The target is an SRPBCC family protein from a Chloroflexota bacterium.

Target sequence: MAIDTEVSIHIDAPPARVYELVADISRMGEWSPETYRTEWIDEAAGAVPGARFKGYNRYGRIKWATTFEIEAADPGRQLSFATRFGKKTVGTRWSFALRPEGGGTELTQTRENLWTSRVVRGFEAVFMRGHEASFEASMRQTLERIKAAAEAKAAAQA

Starting nanobody, numbered sequentially along the chain: QVQLVESGGGVVQAGGSLRLSCAASGSLSRILASAWYRQAPGNVRRLVAAILEIYDLTNYEDSVRGRFTISRDNAENTVSLQMNSLKPEDTAIYYCNVFVENDDDDDVEESWGQGTQVTVSS

This is the structural model for those sequences.
């Protein structure tokens, strides 16, 4: 499968500060309209490759949980994680890429569907109508909230 | 290739119970998603219940919620559908659908059962 959604935003803060917000997985519920809670698991304490966290998600009346494993964590440059089930990477890969831009940061978020099944598609068709169409708006909202936080922090420190 | 063996169908009076079972066999390491579908005469096959193991999620079609329970036995590689308080409207061919991963590579394989008839008489 391939990248199915990509959104970008300009943030008036340095890449290192934007990365601090993005990599603090415990704060994902502040940004994402879908993920309402996250927690590091298996004694992980921060974003390093191989660290795992559990995300708790909601869409409409449906709630579900996802175990993710960090794949890349390059401060100021990128963070990526993908669904883990046992020893396999399946489901979805989420990526944040940071690039210096005019004294600030271009933050890009991508969603890649690694595996789709008839069961998942059937479940969504019956119980989660509109979810797939909502990804771009949800991802843009996530980036806008990260932007607001990063720019507020920078203003306070000036 | 994964083979599915369905059992537990039959004829039952309204208000009764049946338990459908779907045993997966063959070269497999883990079930990623399991579902039961049903097809009444003249209708399309519709999702009844699903376990999405990769998302720790179980859900049901509204007409069976509270009456049916889907469950999984990892040791037996079996997915079951307990059907209680059966109604004539539940009469259909029930199909098991399973997605599994192979140990030797990253491929995911979908398999369907042949279907088992459930008939609920009034």
């Amino acid at each position: 499968m391939a990248i199915d959604t990509e959104v970008s935003i300009h943030i008036d803060a340095p890449p290192a500060r934007v990365y601090e917000l993005v990599a603090d997985i415990s704060r994902m519920g502040e940004w994402s309209p879908e993920t309402y809670r996250t927690e590091w698991i298996d004694e992980a304490a921060g974003a390093v490759p191989g660290a795992r966290f559990k995300g708790y998600n909601r869409y409409g009346r449906i709630k579900w949980a996802t175990t993710f494993e960090i794949e890349a964590a390059d401060p100021g440059r990128q963070l990526s994680f993908a669904t883990r089930f046992g020893k396999k990477t399946v489901g979805t890969r989420w990526s944040f890429a940071l690039r210096p831009e005019g004294g600030g940061t271009e933050l890009t978020q991508t969603r890649e569907n690694l595996w789709t099944s008839r069961v998942v598609r059937g479940f969504e068709a019956v119980f989660m109508r509109g979810h797939e169409a909502s990804f771009e708006a949800s991802m843009r909202q996530t980036l806008e909230r990260i932007k607001a936080a990063a720019e507020a922090k920078a203003a306070a420190q000036a | 290739q994964v083979q599915l063996v369905e059992s537990g169908g039959g004829v039952v009076q309204a208000g009764g119970s049946l338990r459908l079972s779907c045993a997966a066999s063959g070269s497999l390491s883990r079930i990623l998603a399991s579902a039961w579908y049903r097809q009444a005469p003249g209708n399309v096959r519709r999702l009844v219940a699903a376990i999405l193991e990769i998302y720790d999620l179980t859900n049901y079609e509204d007409s069976v919620r509270g009456r049916f329970t889907i469950s999984r036995d990892n040791a037996e590689n079996t997915v079951s559908l307990q059907m209680n308080s059966l109604k004539p409207e539940d009469t259909a061919i029930y199909y098991c659908n399973v997605f599994v991963e192979n140990d030797d590579d990253d491929d995911v394989e979908e398999s369907w059962g042949q279907g088992t008839q459930v008939t609920v008489s009034s």

All structures and outcomes here are computed rather than measured, so every verdict on binding is a prediction drawn from a modeled interface.

Is there any binding benefit from D56→V/L57→I in the nanobody's CDR2?

Prediction: None. The pair is a liability. Neither the starting design nor the variant settles into a reliable position on the target, so there are no contacts to explain the decline. The starting design remains the reference, the best design so far.

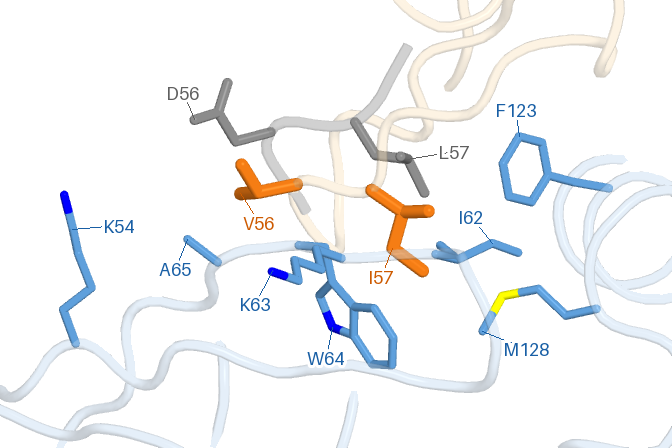
D56→V/L57→I near target K54, I62 to A65 and F123, with old side chains in gray, new ones in orange and target residues in blue. Throughout, dashed lines are the polar contacts of just the one model drawn; the text counts only contacts that most of the models share.

Is F99→A in CDR3 harmful or helpful to the complex?

Prediction: Very helpful. The nanobody now has a credible pose, with A99 grazing target S117 and V119 where a loop runs into a helix. Alanine contributes little contact itself, so the likely explanation is that the phenylalanine ring obstructed this approach. The variant becomes the reference.

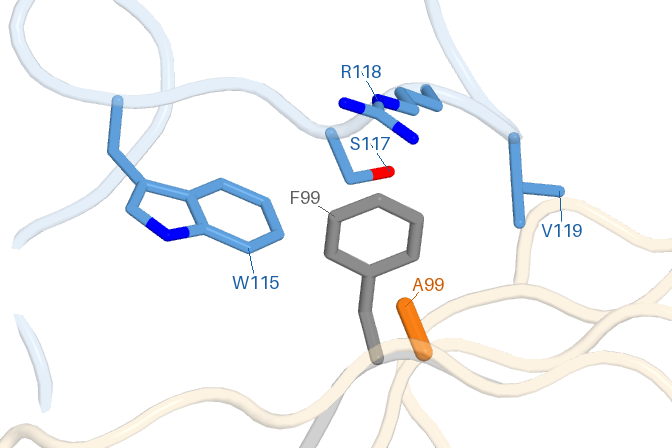
F99→A beside target W115, S117, R118 and V119.

If you tried R30→Y/A35→G in CDR1, what would you expect for binding?

Prediction: A decline. R30 rests against target F85, whereas Y30 only brushes target K87. Glycine keeps alanine's faint contact with target V119, though it may loosen the backbone. Farther away, binder D62 loses a salt bridge to target R61, while binder R65 escapes the repulsion of that same arginine. Either substitution could be responsible, and neither is kept.

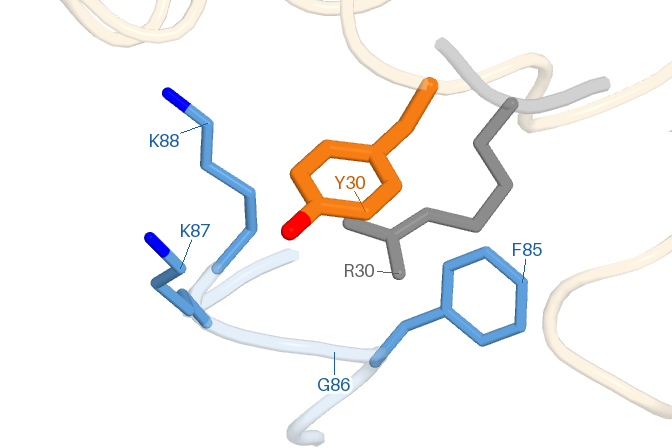
R30→Y beside the target loop from F85 to K88.

Does binding gain anything from D56→E/E110→D, in CDR2 and CDR3?

Prediction: Yes, a benefit. D56 hardly reaches target A65, but the longer E56 lies against it and forms a salt bridge with target K54. The shorter D110 keeps its contacts with target S117 and R118, including a hydrogen bond to the R118 backbone, and adds a hydrogen bond to S117. Binder I54 also settles against target T83 and V90. The credit cannot be divided, and both substitutions enter the reference.

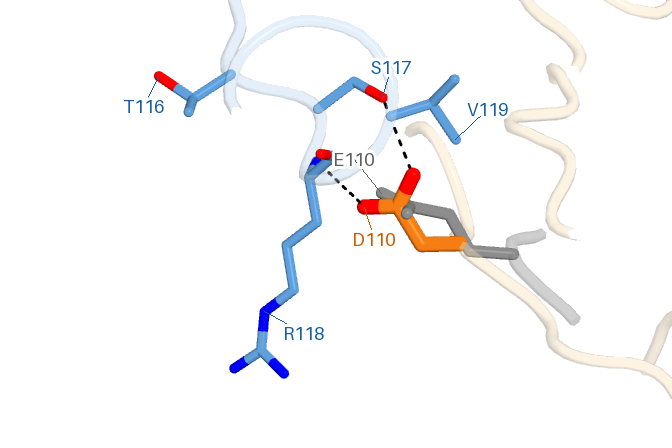
E110→D beside target T116 to V119.

Does T58→K/V108→D, in CDR2 and CDR3, hurt or help the complex?

Prediction: Neither; it is roughly neutral. Position 58 has no lasting contact with either side chain. V108 leans on target W115, while D108 only skims target R118, and binder D110 loses its hydrogen bond to target S117. These losses seem to cost little, and the reference is unchanged.

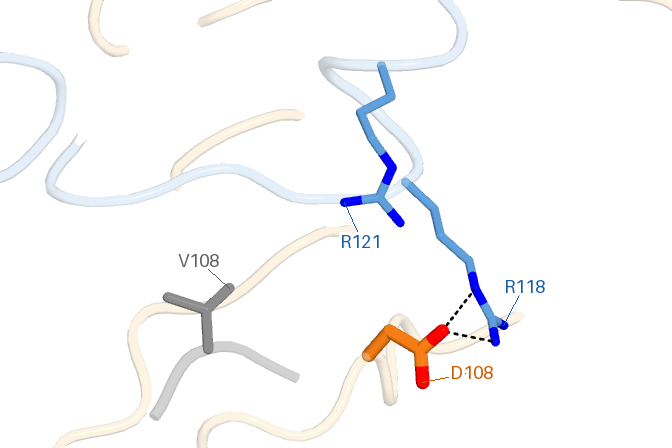
V108→D near target R118 and R121, with the old binder laid onto the new pose.

What would you anticipate for binding with S34→L in CDR1?

Prediction: A decline. Leucine makes no more than serine's glancing contact with target V119. Binder N102 gains a backbone hydrogen bond to target K88, but binder I54 leaves target V90 and binder D110 loses its bond to target S117. The added bulk may shift the neighboring loops without buying useful contact. S34 stays.

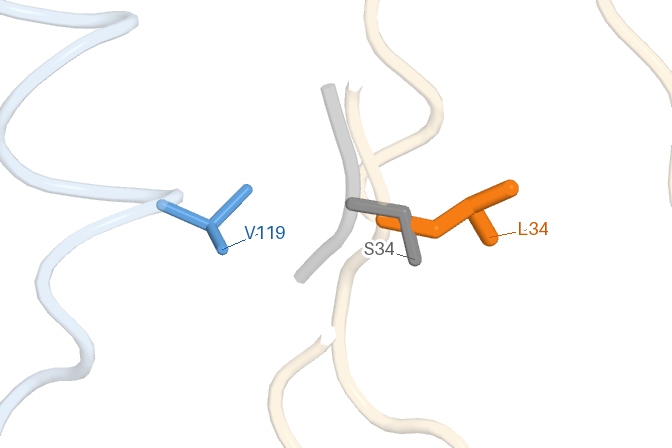
S34→L beside target V119.

Is there any benefit from Y55→T/D110→E, in CDR2 and CDR3?

Prediction: None. It is a serious liability. Like tyrosine, T55 touches target W64 and forms a backbone-to-backbone hydrogen bond with target A65. E110 even extends its contacts to target W115 and the V119 backbone. However, binder R30, I54 and E56 pull away from target F85, T83 and A65, respectively. Losing the aromatic ring may unseat CDR2, although the longer acid could share the blame. Both are dropped.

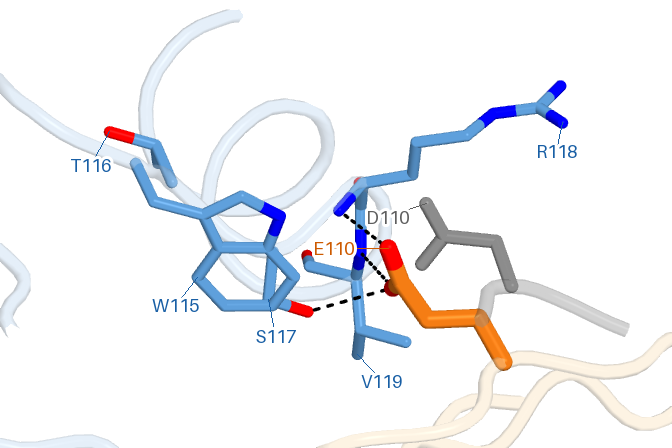
D110→E beside target W115 to V119.

Is Y55→L/E56→A in CDR2 harmful or helpful?

Prediction: Very harmful. L55 still meets target W64 but loses the backbone bond to target A65, and A56 gives up both the salt bridge to target K54 and the contact with A65. Binder R30 and I54 also lose packing. New hydrogen bonds from binder E101 to target T89 apparently cannot make up for a weaker hold on the target strand. The reference stands.

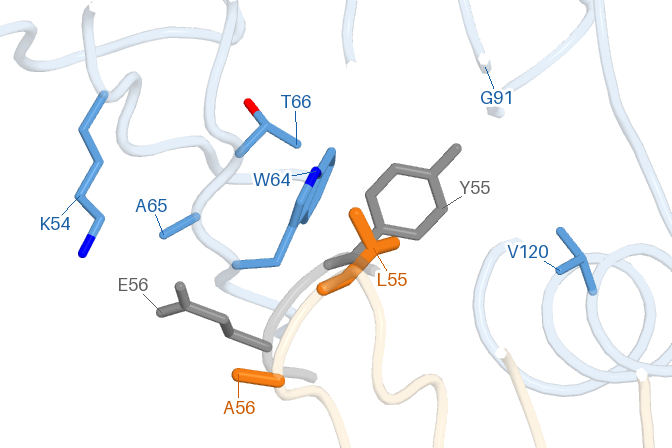
Y55→L/E56→A near target K54 and W64 to T66.

If you tried A33→V/Y55→L/V98→T/D105→S, spanning all three CDRs, how would binding respond?

Prediction: A steep decline. Position 33 trades target V119 for F123, T98 loses valine's light touch on V119, and position 105 stays clear of the target. L55 retains both its contact with target W64 and its backbone bond to A65. In CDR3, V108 leaves target W115 and D110 loses much of its hold on target S117 and R118. No single cause is isolated, but each variant lacking a ring at 55 has so far fared much worse. None of these substitutions is kept.

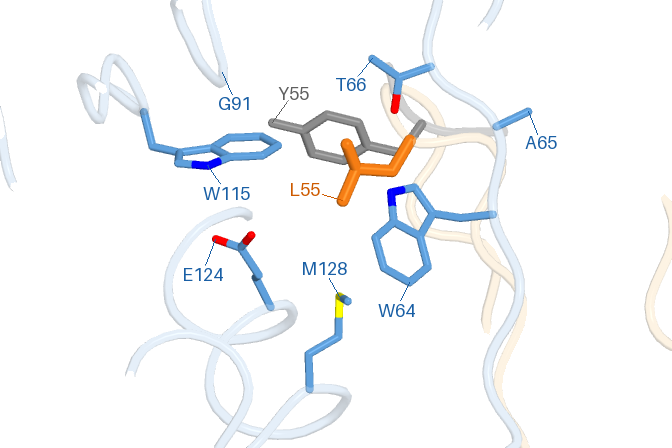
Y55→L near target W64, A65, T66 and G91.

Is there any binding benefit from L57→T/T58→K/N102→L/V108→D, across CDR2 and CDR3?

Prediction: Yes, a benefit. T57 gives up leucine's contact with target I62 but stays against W64 and F123, and it adds a hydrogen bond to the target K63 backbone. K58 grazes target F123, and position 102 has no persistent contact before or after. D108 both touches and hydrogen-bonds to target W115, while binder D110 loses its bond to target S117.

T58→K/V108→D was neutral in an earlier round, so the other two substitutions seem to make the difference. T57 is the likelier contributor, since its hydroxyl suits the exposed backbone of a strand, but it is not tested alone. All four join the reference.

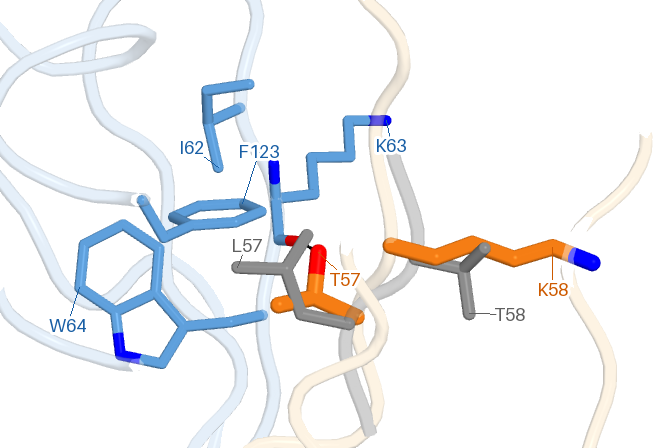
L57→T/T58→K beside target I62, K63, W64 and F123.

Is K58→I/A99→L/D103→A/D108→I, again in CDR2 and CDR3, harmful or helpful?

Prediction: Harmful. Position 58 still just grazes target F123, and 103 remains out of contact. L99 presses on target F85, W115 and S117, where alanine makes only light contacts. I108 reaches target F85 and T89 but cannot hydrogen-bond to W115. New contacts form with target G86 and K87, yet binder R30, L32 and L52 lose target F85, W115 and V120, respectively. As with phenylalanine, bulk at 99 may displace the binder, though the other substitutions cloud that reading. The reference is retained.

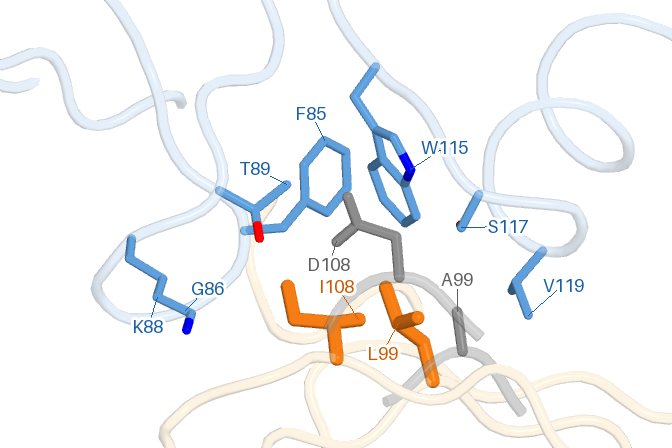
A99→L/D108→I near target F85, T89, W115 and S117.

What outcome would you expect from E56→T in CDR2?

Prediction: Essentially no change. Threonine forfeits the salt bridge to target K54 and only brushes target W64 and A65. The bridge therefore looks dispensable here, perhaps because pairing charges near water repays little more than the cost of desolvating them. E56 stays in the reference.

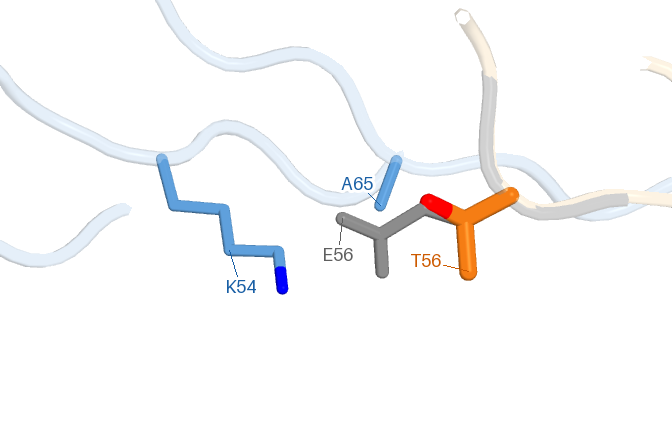
E56→T near target K54 and A65.

Does binding benefit from Y55→F/E101→R, in CDR2 and CDR3?

Prediction: No benefit, no harm. F55 preserves tyrosine's contacts with target W64 and V120 and the backbone bond to A65, and it also reaches T66. E101 only skims target F85 and K88, whereas R101 bonds to the F85 backbone and lies against K88. Binder D110 regains its bond to target S117. Set beside the threonine and leucine variants, this suggests that the ring at 55 matters more than the hydroxyl. The reference is unchanged.

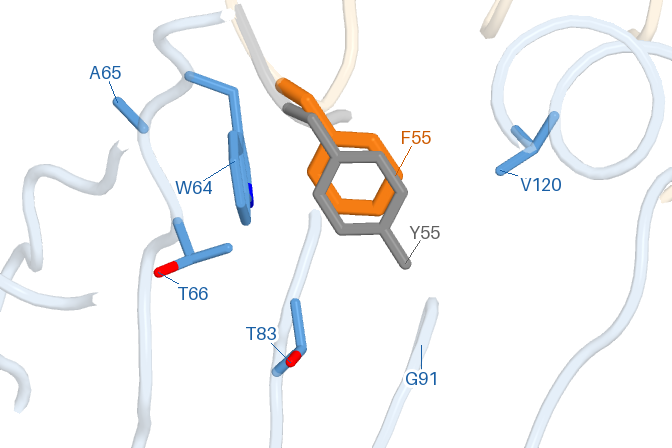
Y55→F near target W64, A65, T66 and V120.

Does E53→D/E56→D/T57→L/D110→E, in CDR2 and CDR3, harm or help the complex?

Prediction: It harms it. D53 sits more firmly against target F85, but D56 loses the salt bridge to target K54. L57 recovers target I62 at the price of the bond to the K63 backbone, and E110 lacks the salt bridge that D110 makes with target R118 in this reference. Binder Y55 and N97 also part from target V120 and V119. Since threonine is tolerated at 56, the lost polar contacts at 57 and 110 are plausible causes. All four are set aside.

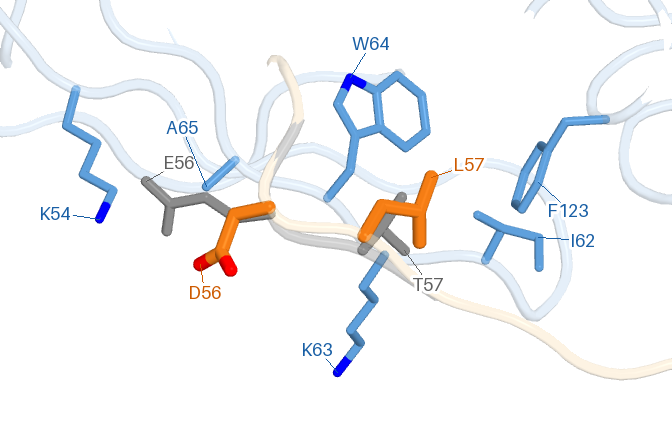
E56→D/T57→L near target K54, I62 to A65 and F123.

If you tried I54→L/N97→V, in CDR2 and CDR3, what would happen to binding?

Prediction: Essentially no change. L54 occupies the same place against target F85 and W115, and V97 meets target V119 as asparagine does. Binder W112 gains target R118, while binder Y55 loses target V120. Both sites seem to accept a side chain of similar size, and the reference stays as it is.

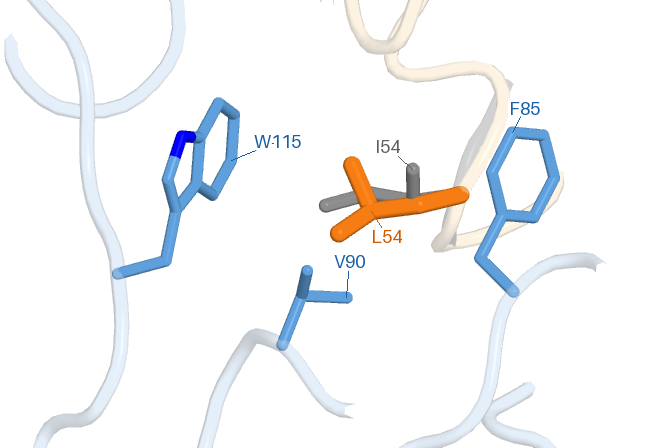
I54→L beside target F85, V90 and W115.

Is there any binding benefit from A35→Q in CDR1?

Prediction: None. It is a major liability. Glutamine presses on target V119, which alanine only grazes. Meanwhile, binder N97 loses V119, binder I54 loses target W115, and binder D110 loses its bond to the target R118 backbone. A long polar side chain probably crowds this hydrophobic spot and pushes the surfaces apart. A35 stays.

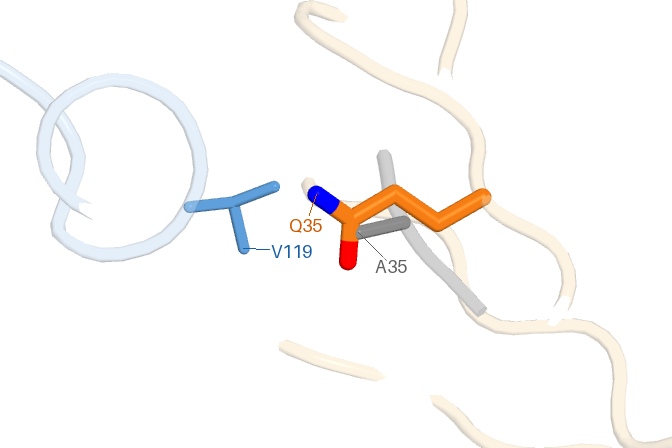
A35→Q beside target V119.

The best design overall carries D56→E/L57→T/T58→K/F99→A/N102→L/V108→D/E110→D. It has a confidently modeled interface and is predicted to bind far better than the starting nanobody.

Final sequence: QVQLVESGGGVVQAGGSLRLSCAASGSLSRILASAWYRQAPGNVRRLVAAILEIYETKNYEDSVRGRFTISRDNAENTVSLQMNSLKPEDTAIYYCNVAVELDDDDDDEDSWGQGTQVTVSS

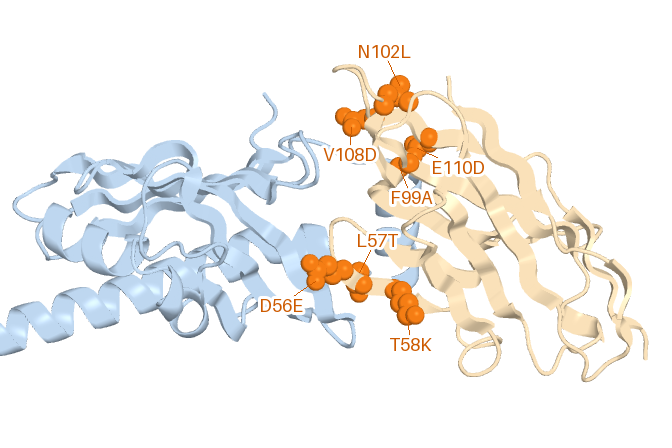
The final complex, with the target in pale blue, the binder in pale orange and the side chains that differ from the start as orange spheres.

What does this target want from a binder?

The predictions favor broad, largely hydrophobic coverage of its helix and neighboring loops. Binder A33 and N97 meet target V119, A50, L52 and N59 gather around target F123, and framework L47 covers target V126 and F127. Binder R30 rests on target F85, while L32 and I54 contact both F85 and W115, with leucine also tolerated at 54.

Along the target strand, they favor an aromatic ring at binder 55 against target W64, together with the backbone bond to A65. Threonine at 57 appears useful for bonding to the target K63 backbone, while 56 accepts glutamate or threonine. In CDR3, the favored design places aspartate at 110 against target S117 and R118 and at 108 against target W115, although neither is tested alone.

Near target V119, the predictions favor small side chains: alanine at binder 99 and 35, and serine at 34. They argue against adding bulk there, against removing the ring at 55 and, less certainly, against lengthening the acid at 110. A new contact is a poor trade when it disturbs the rest of the interface.